The starting design is a 71-residue minibinder that lays two helices against a largely loop-built surface of its target, a secreted protein. Read every binding effect here as a prediction, since structures and outcomes alike are computed rather than measured.

Target: MVRLRSALLALLTAAACVALPGSWASASPGDTATMCSSSLTPSGWVDVQWWNSWACGTTFNPNMKKIQQVSGMPIGSTVNACASTLPPAGWVQVNRFYSGACQYSAVPSHDPNTWTIKRVS

Starting binder: NEIERIFEIIKRIFSEIYQSMMDSYHDEIQENLNDPDLAEKLAKKMQRTMILFSTIDKIIVAELEELDKQQ

Backbone model:
Amino acid sequence: MVRLRSALLALLTAAACVALPGSWASASPGDTATMCSSSLTPSGWVDVQWWNSWACGTTFNPNMKKIQQVSGMPIGSTVNACASTLPPAGWVQVNRFYSGACQYSAVPSHDPNTWTIKRVS
Amino acid sequence: NEIERIFEIIKRIFSEIYQSMMDSYHDEIQENLNDPDLAEKLAKKMQRTMILFSTIDKIIVAELEELDKQQ
Repeated sequence: MVRLRSALLALLTAAACVALPGSWASASPGDTATMCSSSLTPSGWVDVQWWNSWACGTTFNPNMKKIQQVSGMPIGSTVNACASTLPPAGWVQVNRFYSGACQYSAVPSHDPNTWTIKRVS
Repeated sequence: NEIERIFEIIKRIFSEIYQSMMDSYHDEIQENLNDPDLAEKLAKKMQRTMILFSTIDKIIVAELEELDKQQ
């Protein structure tokens, strides 16, 4: 009786810990994390790298992304963000270029896929 | 063999469509940067479309693996 209720609470707690909303909300400016591309990038973060990982399933195109919290970074900060995310409010694009780090497709392309973004407000 | 050639063609076409879709989103977002609400909606739609293409990608790879087992 007690063991069954404890097991159910542990499962809910483990699921809450894995999907804990505060893990990204409590991150410091400039912190990075990784996530599968199957979920949207959280507000206040930008994508900074893509690659293929079997941890996200077996796919032809890259399926894992590194994200970086840019919310709260000082005015004047710059980040090279992948074109798979929009610069947040207060940030502007100051350059566009191609980077292999931001290749989200397995087909080679020379088209710009990276933005240097700068916080101006 | 013929099955492998067909799948290479399918992967190429799929990836070219994916790249073309991304280019179209980038153009539309760049044209609308002065409207932050619209630019954000477009960027979210772009990421949702990337998620859909990732799902289709998994299906293509799974079907190729299944056909290889039948040889």

Helix 1 runs past the target's Phe60, Val107, Tyr104 and Ala83. Helix 2 stretches from the target's Leu86 to its loop at Thr58 through Asn61. Each mutant carries one swap and is compared with the working design, the best so far, which changes only when a mutant improves on it.

Q: Does Gln19 to Tyr compromise recognition of the target?

A: No, predicted recognition is about the same. On helix 1, Gln19 rests against the target's Ser109. Tyrosine touches and hydrogen-bonds to both Ser109 and Asp111, but these added contacts bring no clear gain.

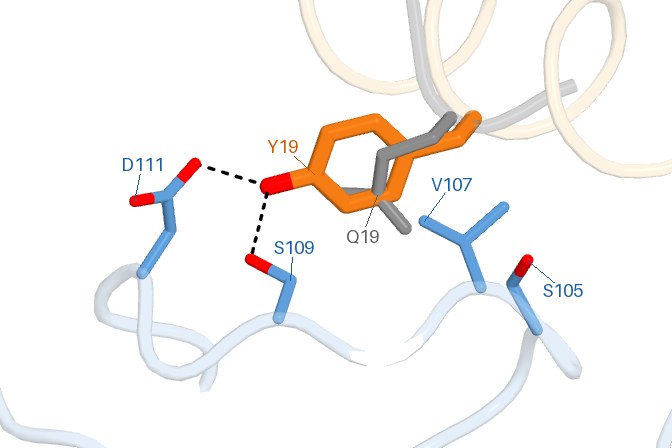
Gln19 to Tyr near target Ser109 and Asp111, with the old side chain gray, the new one orange and target residues blue. Here and below, any dashes link polar atoms that lie close in one sampled model; the text goes by what most predictions agree on, which may be fewer bonds.

Q: Predict the direction in which Gln47 to Lys shifts affinity.

A: Downward; predicted affinity drops sharply, and the mutant has no reliable modelled placement. From helix 2, Gln47 hydrogen-bonds to the target's Thr41 and Asp47 side chains and the backbone of Thr41 and Ser84. An amide both donates and accepts hydrogen bonds. Lysine only donates, so it probably cannot reproduce this network, despite the nearby acid.

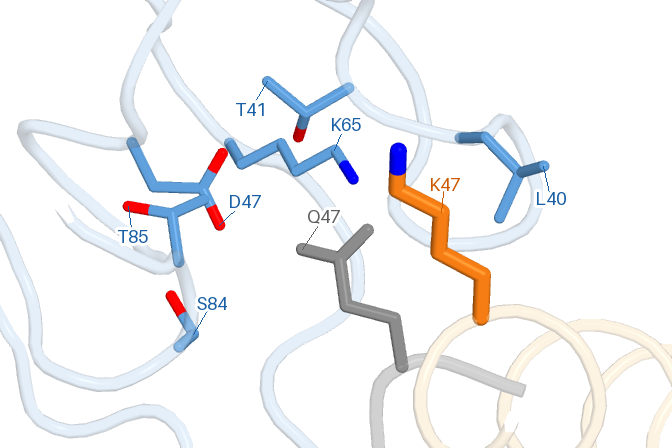
Gln47 to Lys beside target Thr41, Asp47 and Ser84.

Q: Can you tell me how binding shifts, if at all, with Asp57 to Met?

A: Predicted binding shifts far downward, with no trustworthy bound arrangement. Asp57, on helix 2, lies against the target's Thr59 and Phe60, hydrogen-bonding to the backbone of Phe60 and Asn61 and to the Asn61 side chain. A carboxylate suits a loop's exposed NH groups, and greasy methionine likely leaves them without a good partner.

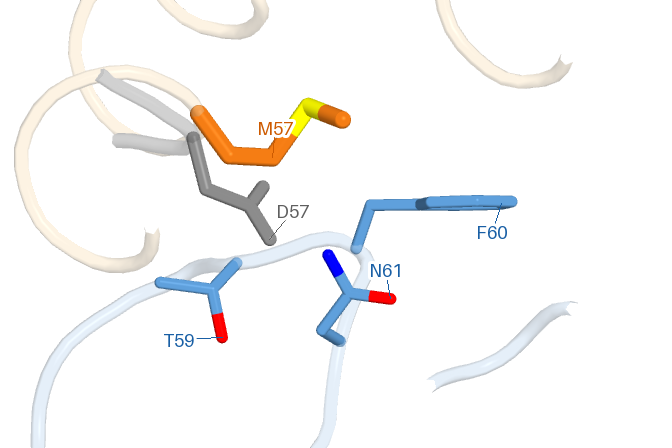
Asp57 to Met, laid onto the earlier design's pose, with target Thr59, Phe60 and Asn61.

Q: Would the Met46 to Arg mutant bind more weakly than the working design, or more strongly?

A: Neither; the two are predicted to be roughly equal. Met46, on helix 2, leans on the target's Ser84. Arginine instead hydrogen-bonds to the target's Ala83 backbone and Tyr104, while the binder's His26 loses its bonds to those same partners. The exchange seems to cancel out.

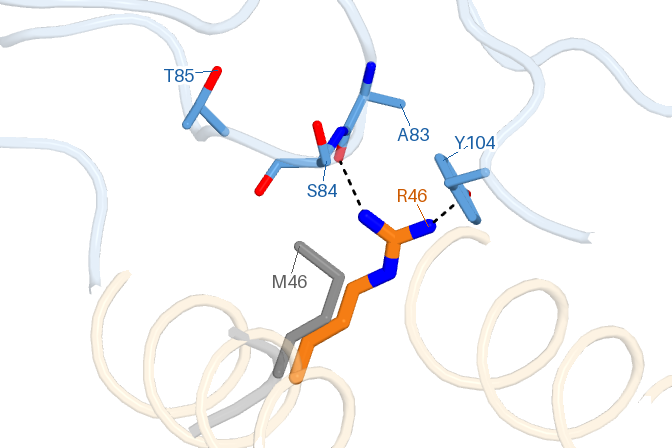
Met46 to Arg among target Ala83, Ser84 and Tyr104.

Q: Does Met46 to Glu compromise recognition?

A: Yes, predicted recognition suffers severely, and no convincing complex emerges. Methionine and arginine both work beside the target's Ser84, so polarity alone is an unlikely culprit. Glutamate's shorter reach, or its negative charge near backbone carbonyl oxygens, may be responsible.

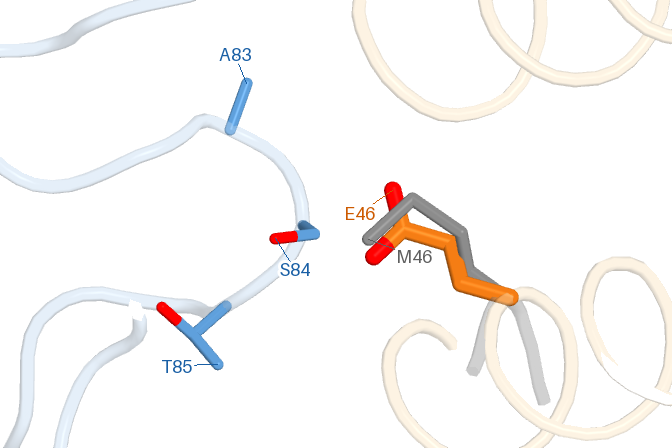
Met46 to Glu, laid onto the earlier design's pose, near target Ala83, Ser84 and Thr85.

Q: Which way does His26 to Ile move affinity?

A: Upward; predicted affinity rises greatly, and this mutant becomes the working design. On helix 1, His26 touches the target's Ala83 and hydrogen-bonds to its backbone and to Tyr104. Isoleucine gives up those bonds and nestles against both residues. Elsewhere, binder Tyr18 settles against Tyr104, and binder Ser15 gains a backbone hydrogen bond with target Ser105. A methyl group and an aromatic ring apparently make a better home for a nonpolar side chain, which costs less to strip of water.

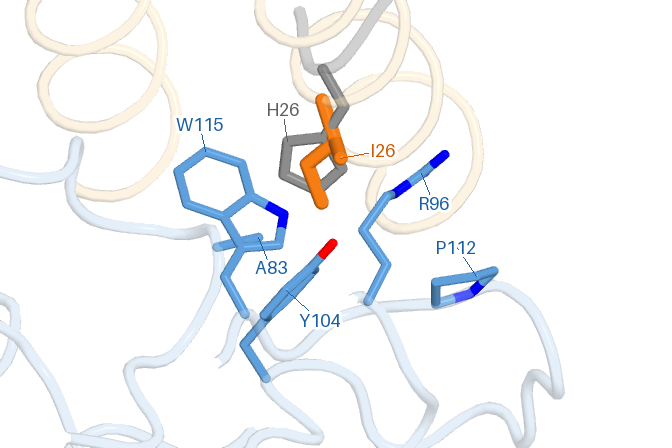
His26 to Ile with target Ala83, Tyr104 and Trp115.

Q: How does binding shift, if at all, with Lys58 to Gln?

A: It is not predicted to shift appreciably. Both side chains reach from helix 2 to the target's Thr59, suggesting that this contact needs no positive charge.

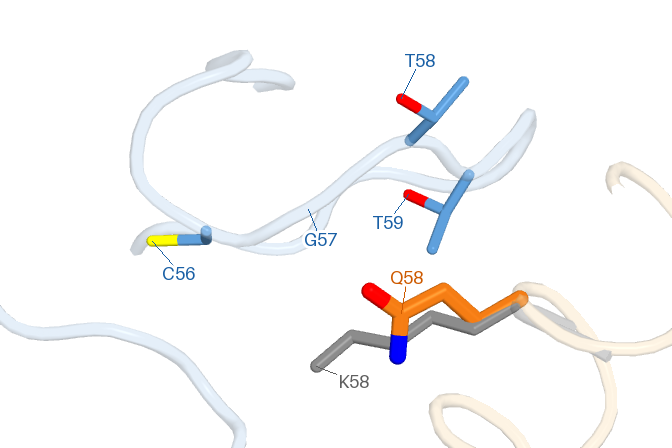
Lys58 to Gln beside target Thr58 and Thr59.

Q: Would the Ala39 to Tyr mutant bind more weakly or more strongly?

A: Much more weakly, by prediction. In the working design, Ala39 of helix 2 meets the target's Leu86. Tyrosine keeps that contact and adds a hydrogen bond to the target's Pro87 backbone, but binder Ser15 loses its hold on target Ser105 and Val107. The large ring may nudge the whole binder out of position.

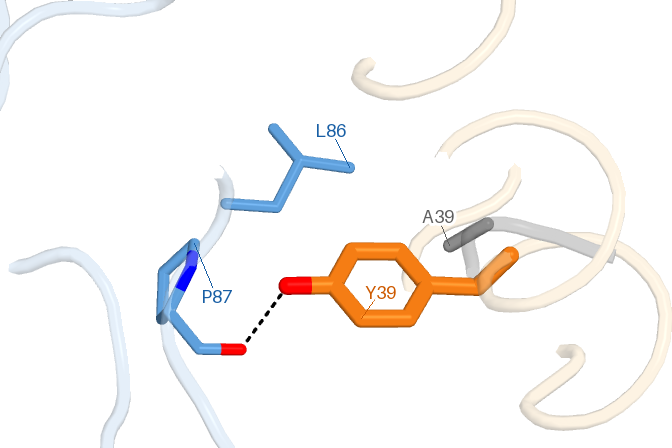
Ala39 to Tyr next to target Leu86 and Pro87.

Q: Does Ser54 to Ala compromise recognition?

A: No, modelled recognition is essentially unaffected. Either residue at this helix 2 position only grazes the target's Ser37 and Thr59, so the hydroxyl appears dispensable.

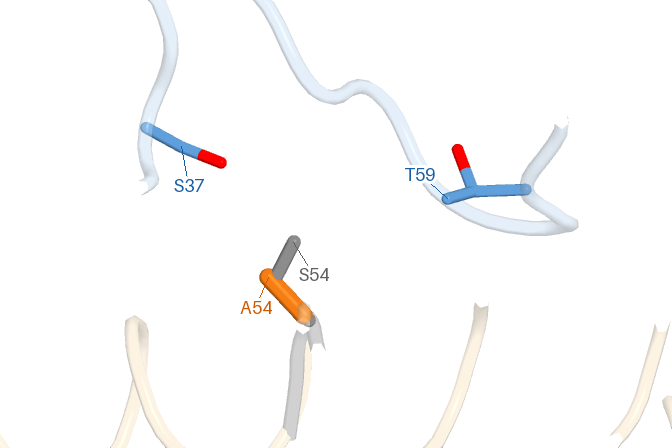
Ser54 to Ala near target Ser37 and Thr59.

Q: Predict the direction in which Lys58 to Arg shifts affinity.

A: Neither direction; expected affinity holds about level. Arginine meets the target's Thr59 just as lysine does. Hydrogen bonds appear elsewhere, from binder Asp23 to target Tyr104 and binder Ser54 to target Ser37, without evident benefit.

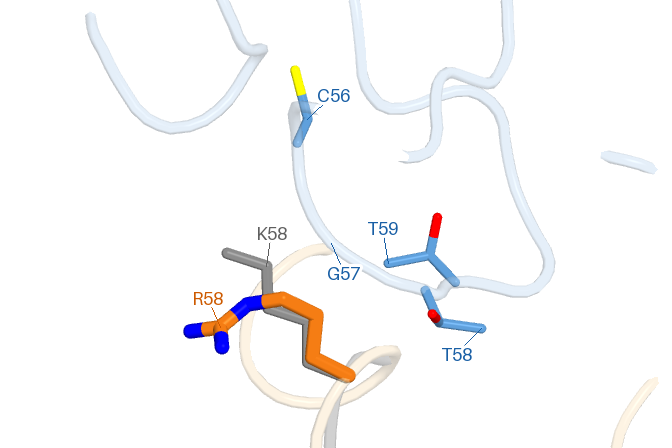
Lys58 to Arg beside target Thr58 and Thr59.

Q: Can you tell me how binding shifts, if at all, with Gln47 to Ser?

A: Predicted binding shifts downward. Serine merely brushes the target's Leu40 and Ser84, and glutamine's hydrogen bonds to target Thr41, Asp47 and Ser84 vanish. Together with the lysine mutant, this suggests that the site needs both glutamine's reach and its amide.

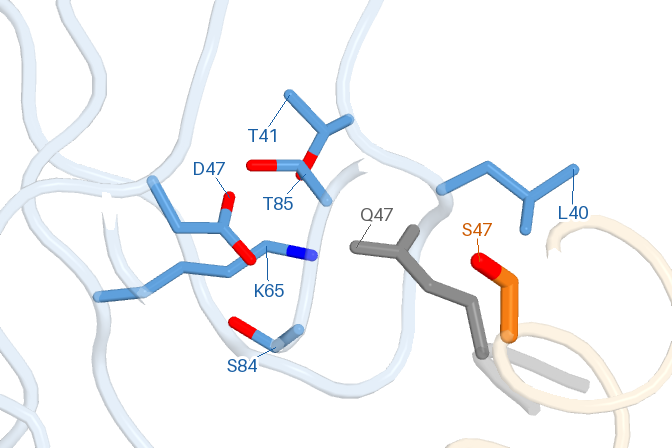
Gln47 to Ser with target Leu40, Thr41, Asp47 and Ser84.

Q: Would the Gln19 to Lys mutant bind more weakly or more strongly?

A: More strongly, by prediction, so it becomes the working design, with Ile26 retained. Gln19 lies against the target's Ser105 and Ser109, whereas lysine runs along Val107 and Ser109 and forms a salt bridge with Asp111. Neutral tyrosine reached Asp111 in the starting design without a gain, so charge plausibly makes the difference. Other contacts also rearrange: binder Ile26 now reaches target Trp115, while binder Ser15 lets go of Ser105 and Val107.

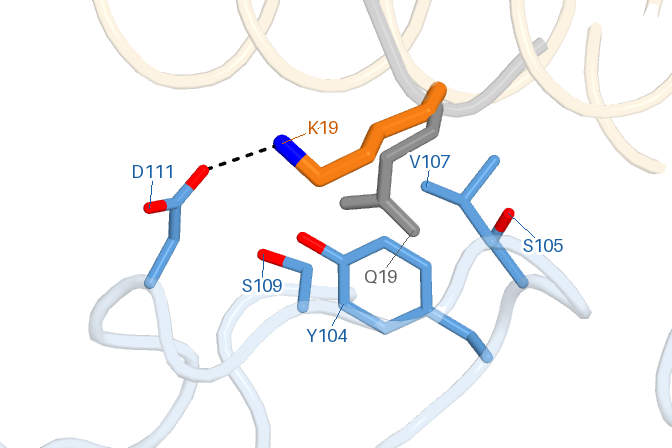
Gln19 to Lys with target Val107, Ser109 and Asp111.

Q: Does Ala39 to Leu compromise recognition?

A: Yes, predicted recognition is badly compromised. Leucine still touches the target's Leu86, but binder Gln47 loses its hydrogen bonds to the target's Thr41 and Asp47 side chains, and binder Ile26 leaves target Trp115. As with tyrosine, extra bulk here seems to unsettle contacts farther away.

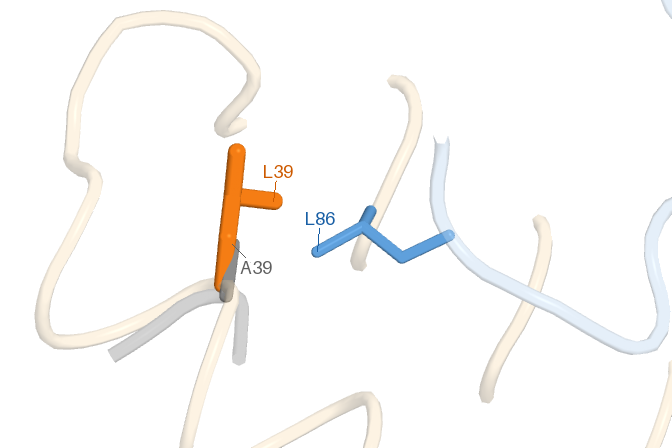
Ala39 to Leu against target Leu86.

Q: Which way does Lys58 to Ala move affinity?

A: Neither way; predicted affinity is about unchanged. Alanine only skims the target's Thr58 and Thr59, so lysine's fuller contact with Thr59 probably contributes little.

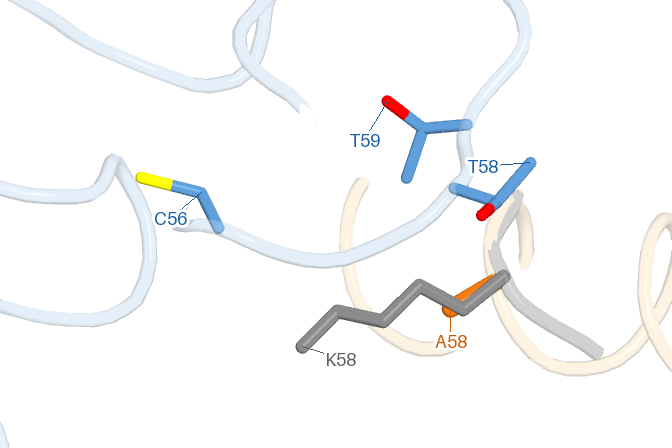
Lys58 to Ala near target Thr58 and Thr59.

Q: How does binding shift, if at all, with Met22 to Ile?

A: Modelled binding stays about where it is. Met22, on helix 1, touches the target's Ser84 and Tyr104, and isoleucine keeps only Tyr104. Nonpolar contact with that ring may be enough, although small gains and losses elsewhere could also balance.

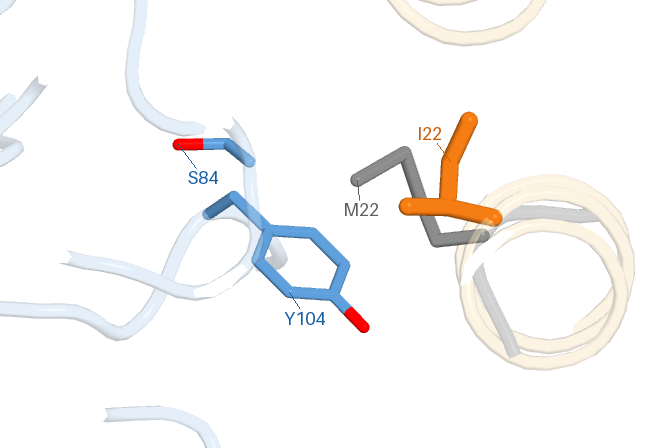
Met22 to Ile with target Ser84 and Tyr104.

Q: Would the Lys11 to Met mutant bind more weakly or more strongly?

A: Neither; the prediction is roughly equal. Both side chains extend from helix 1 onto the target's Phe60, and lysine's hydrocarbon stem presumably serves much as methionine does. Binder Ile60 and Val61 lose contact with that ring while binder Met50 gains contact with target Tyr104, to little net effect.

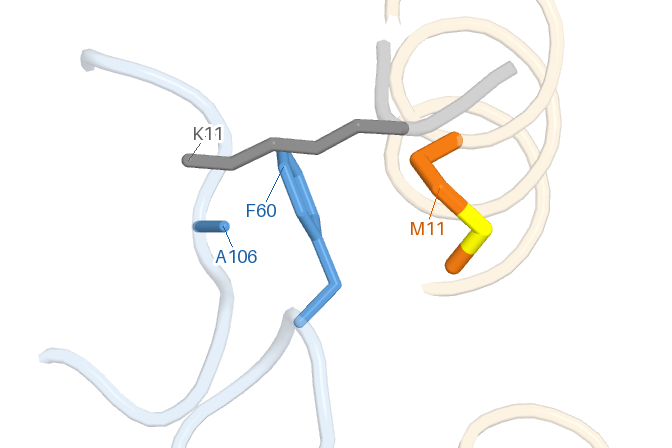
Lys11 to Met beside target Phe60 and Ala106.

Q: Does Phe14 to Gly compromise recognition?

A: Yes, predicted recognition declines. Phe14, on helix 1, has only glancing contact with the target's Phe60 and Asn61, and glycine has no lasting contact at all. So small a change at the interface hardly explains the result. Glycine may instead loosen the helix or leave a gap within the binder.

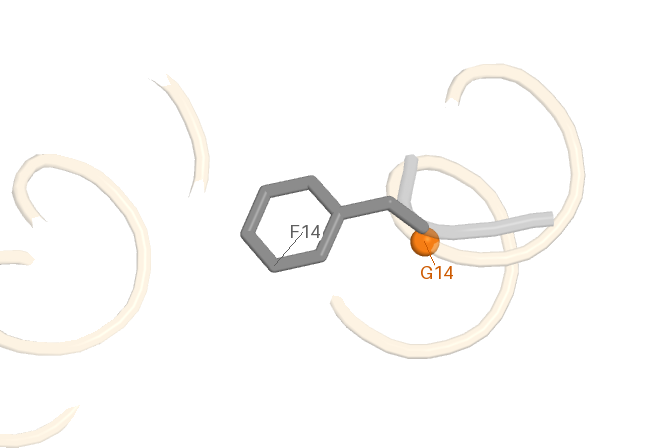
Phe14 to Gly, with the old binder laid onto the new pose and no target residue close enough to draw.

Q: Predict the direction in which Glu40 to Ile shifts affinity.

A: Neither direction; computed affinity is about the same. Both residues sit on helix 2 at the fringe of the target's Leu86, probably too far out for a greasier side chain to matter.

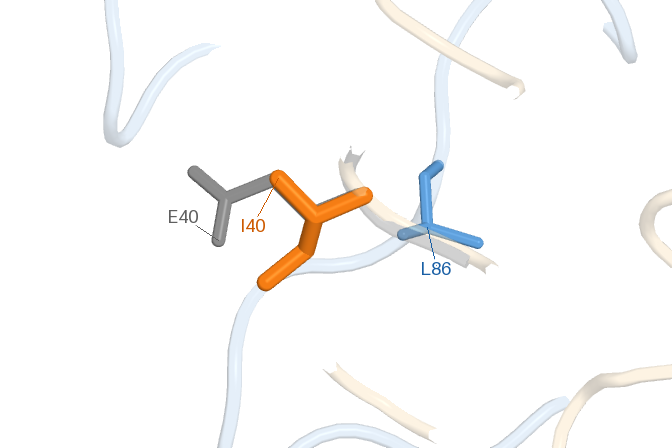
Glu40 to Ile near target Leu86.

The best design overall carries two swaps, His26 to Ile and Gln19 to Lys. Its interface is modelled with confidence, and it is predicted to bind far better than the start.

Final binder: NEIERIFEIIKRIFSEIYKSMMDSYIDEIQENLNDPDLAEKLAKKMQRTMILFSTIDKIIVAELEELDKQQ

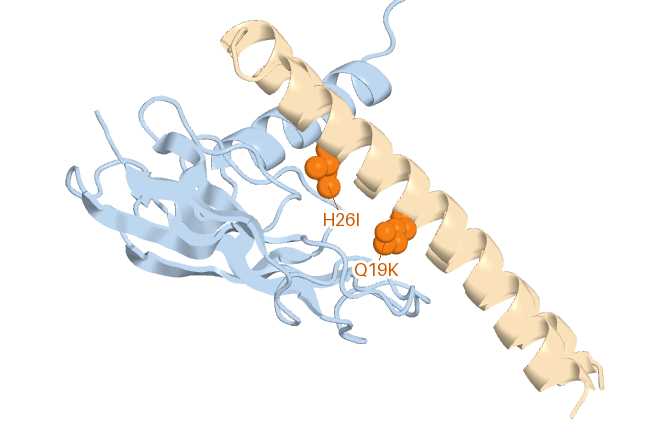
The final complex, with the target pale blue, the binder pale orange and the side chains that differ from the start as orange spheres.

For this target, the predictions favor two polar anchors on the binder's helix 2: glutamine at 47 for the target's Thr41, Asp47 and Ser84, and aspartate at 57 for the Phe60 and Asn61 loop. On helix 1, they favor nonpolar isoleucine at 26 against the target's Ala83, Tyr104 and Trp115, and positively charged lysine at 19 facing its Asp111. Binder position 39 does best with a small residue beside the target's Leu86, while 46 accepts a long methionine or arginine. Binder positions 11, 22, 40, 54 and 58 tolerate the swaps tried but gain nothing clear from them. The predictions argue against bulk at 39, glutamate at 46, glycine at 14, and swaps that give up the hydrogen bonds of either anchor.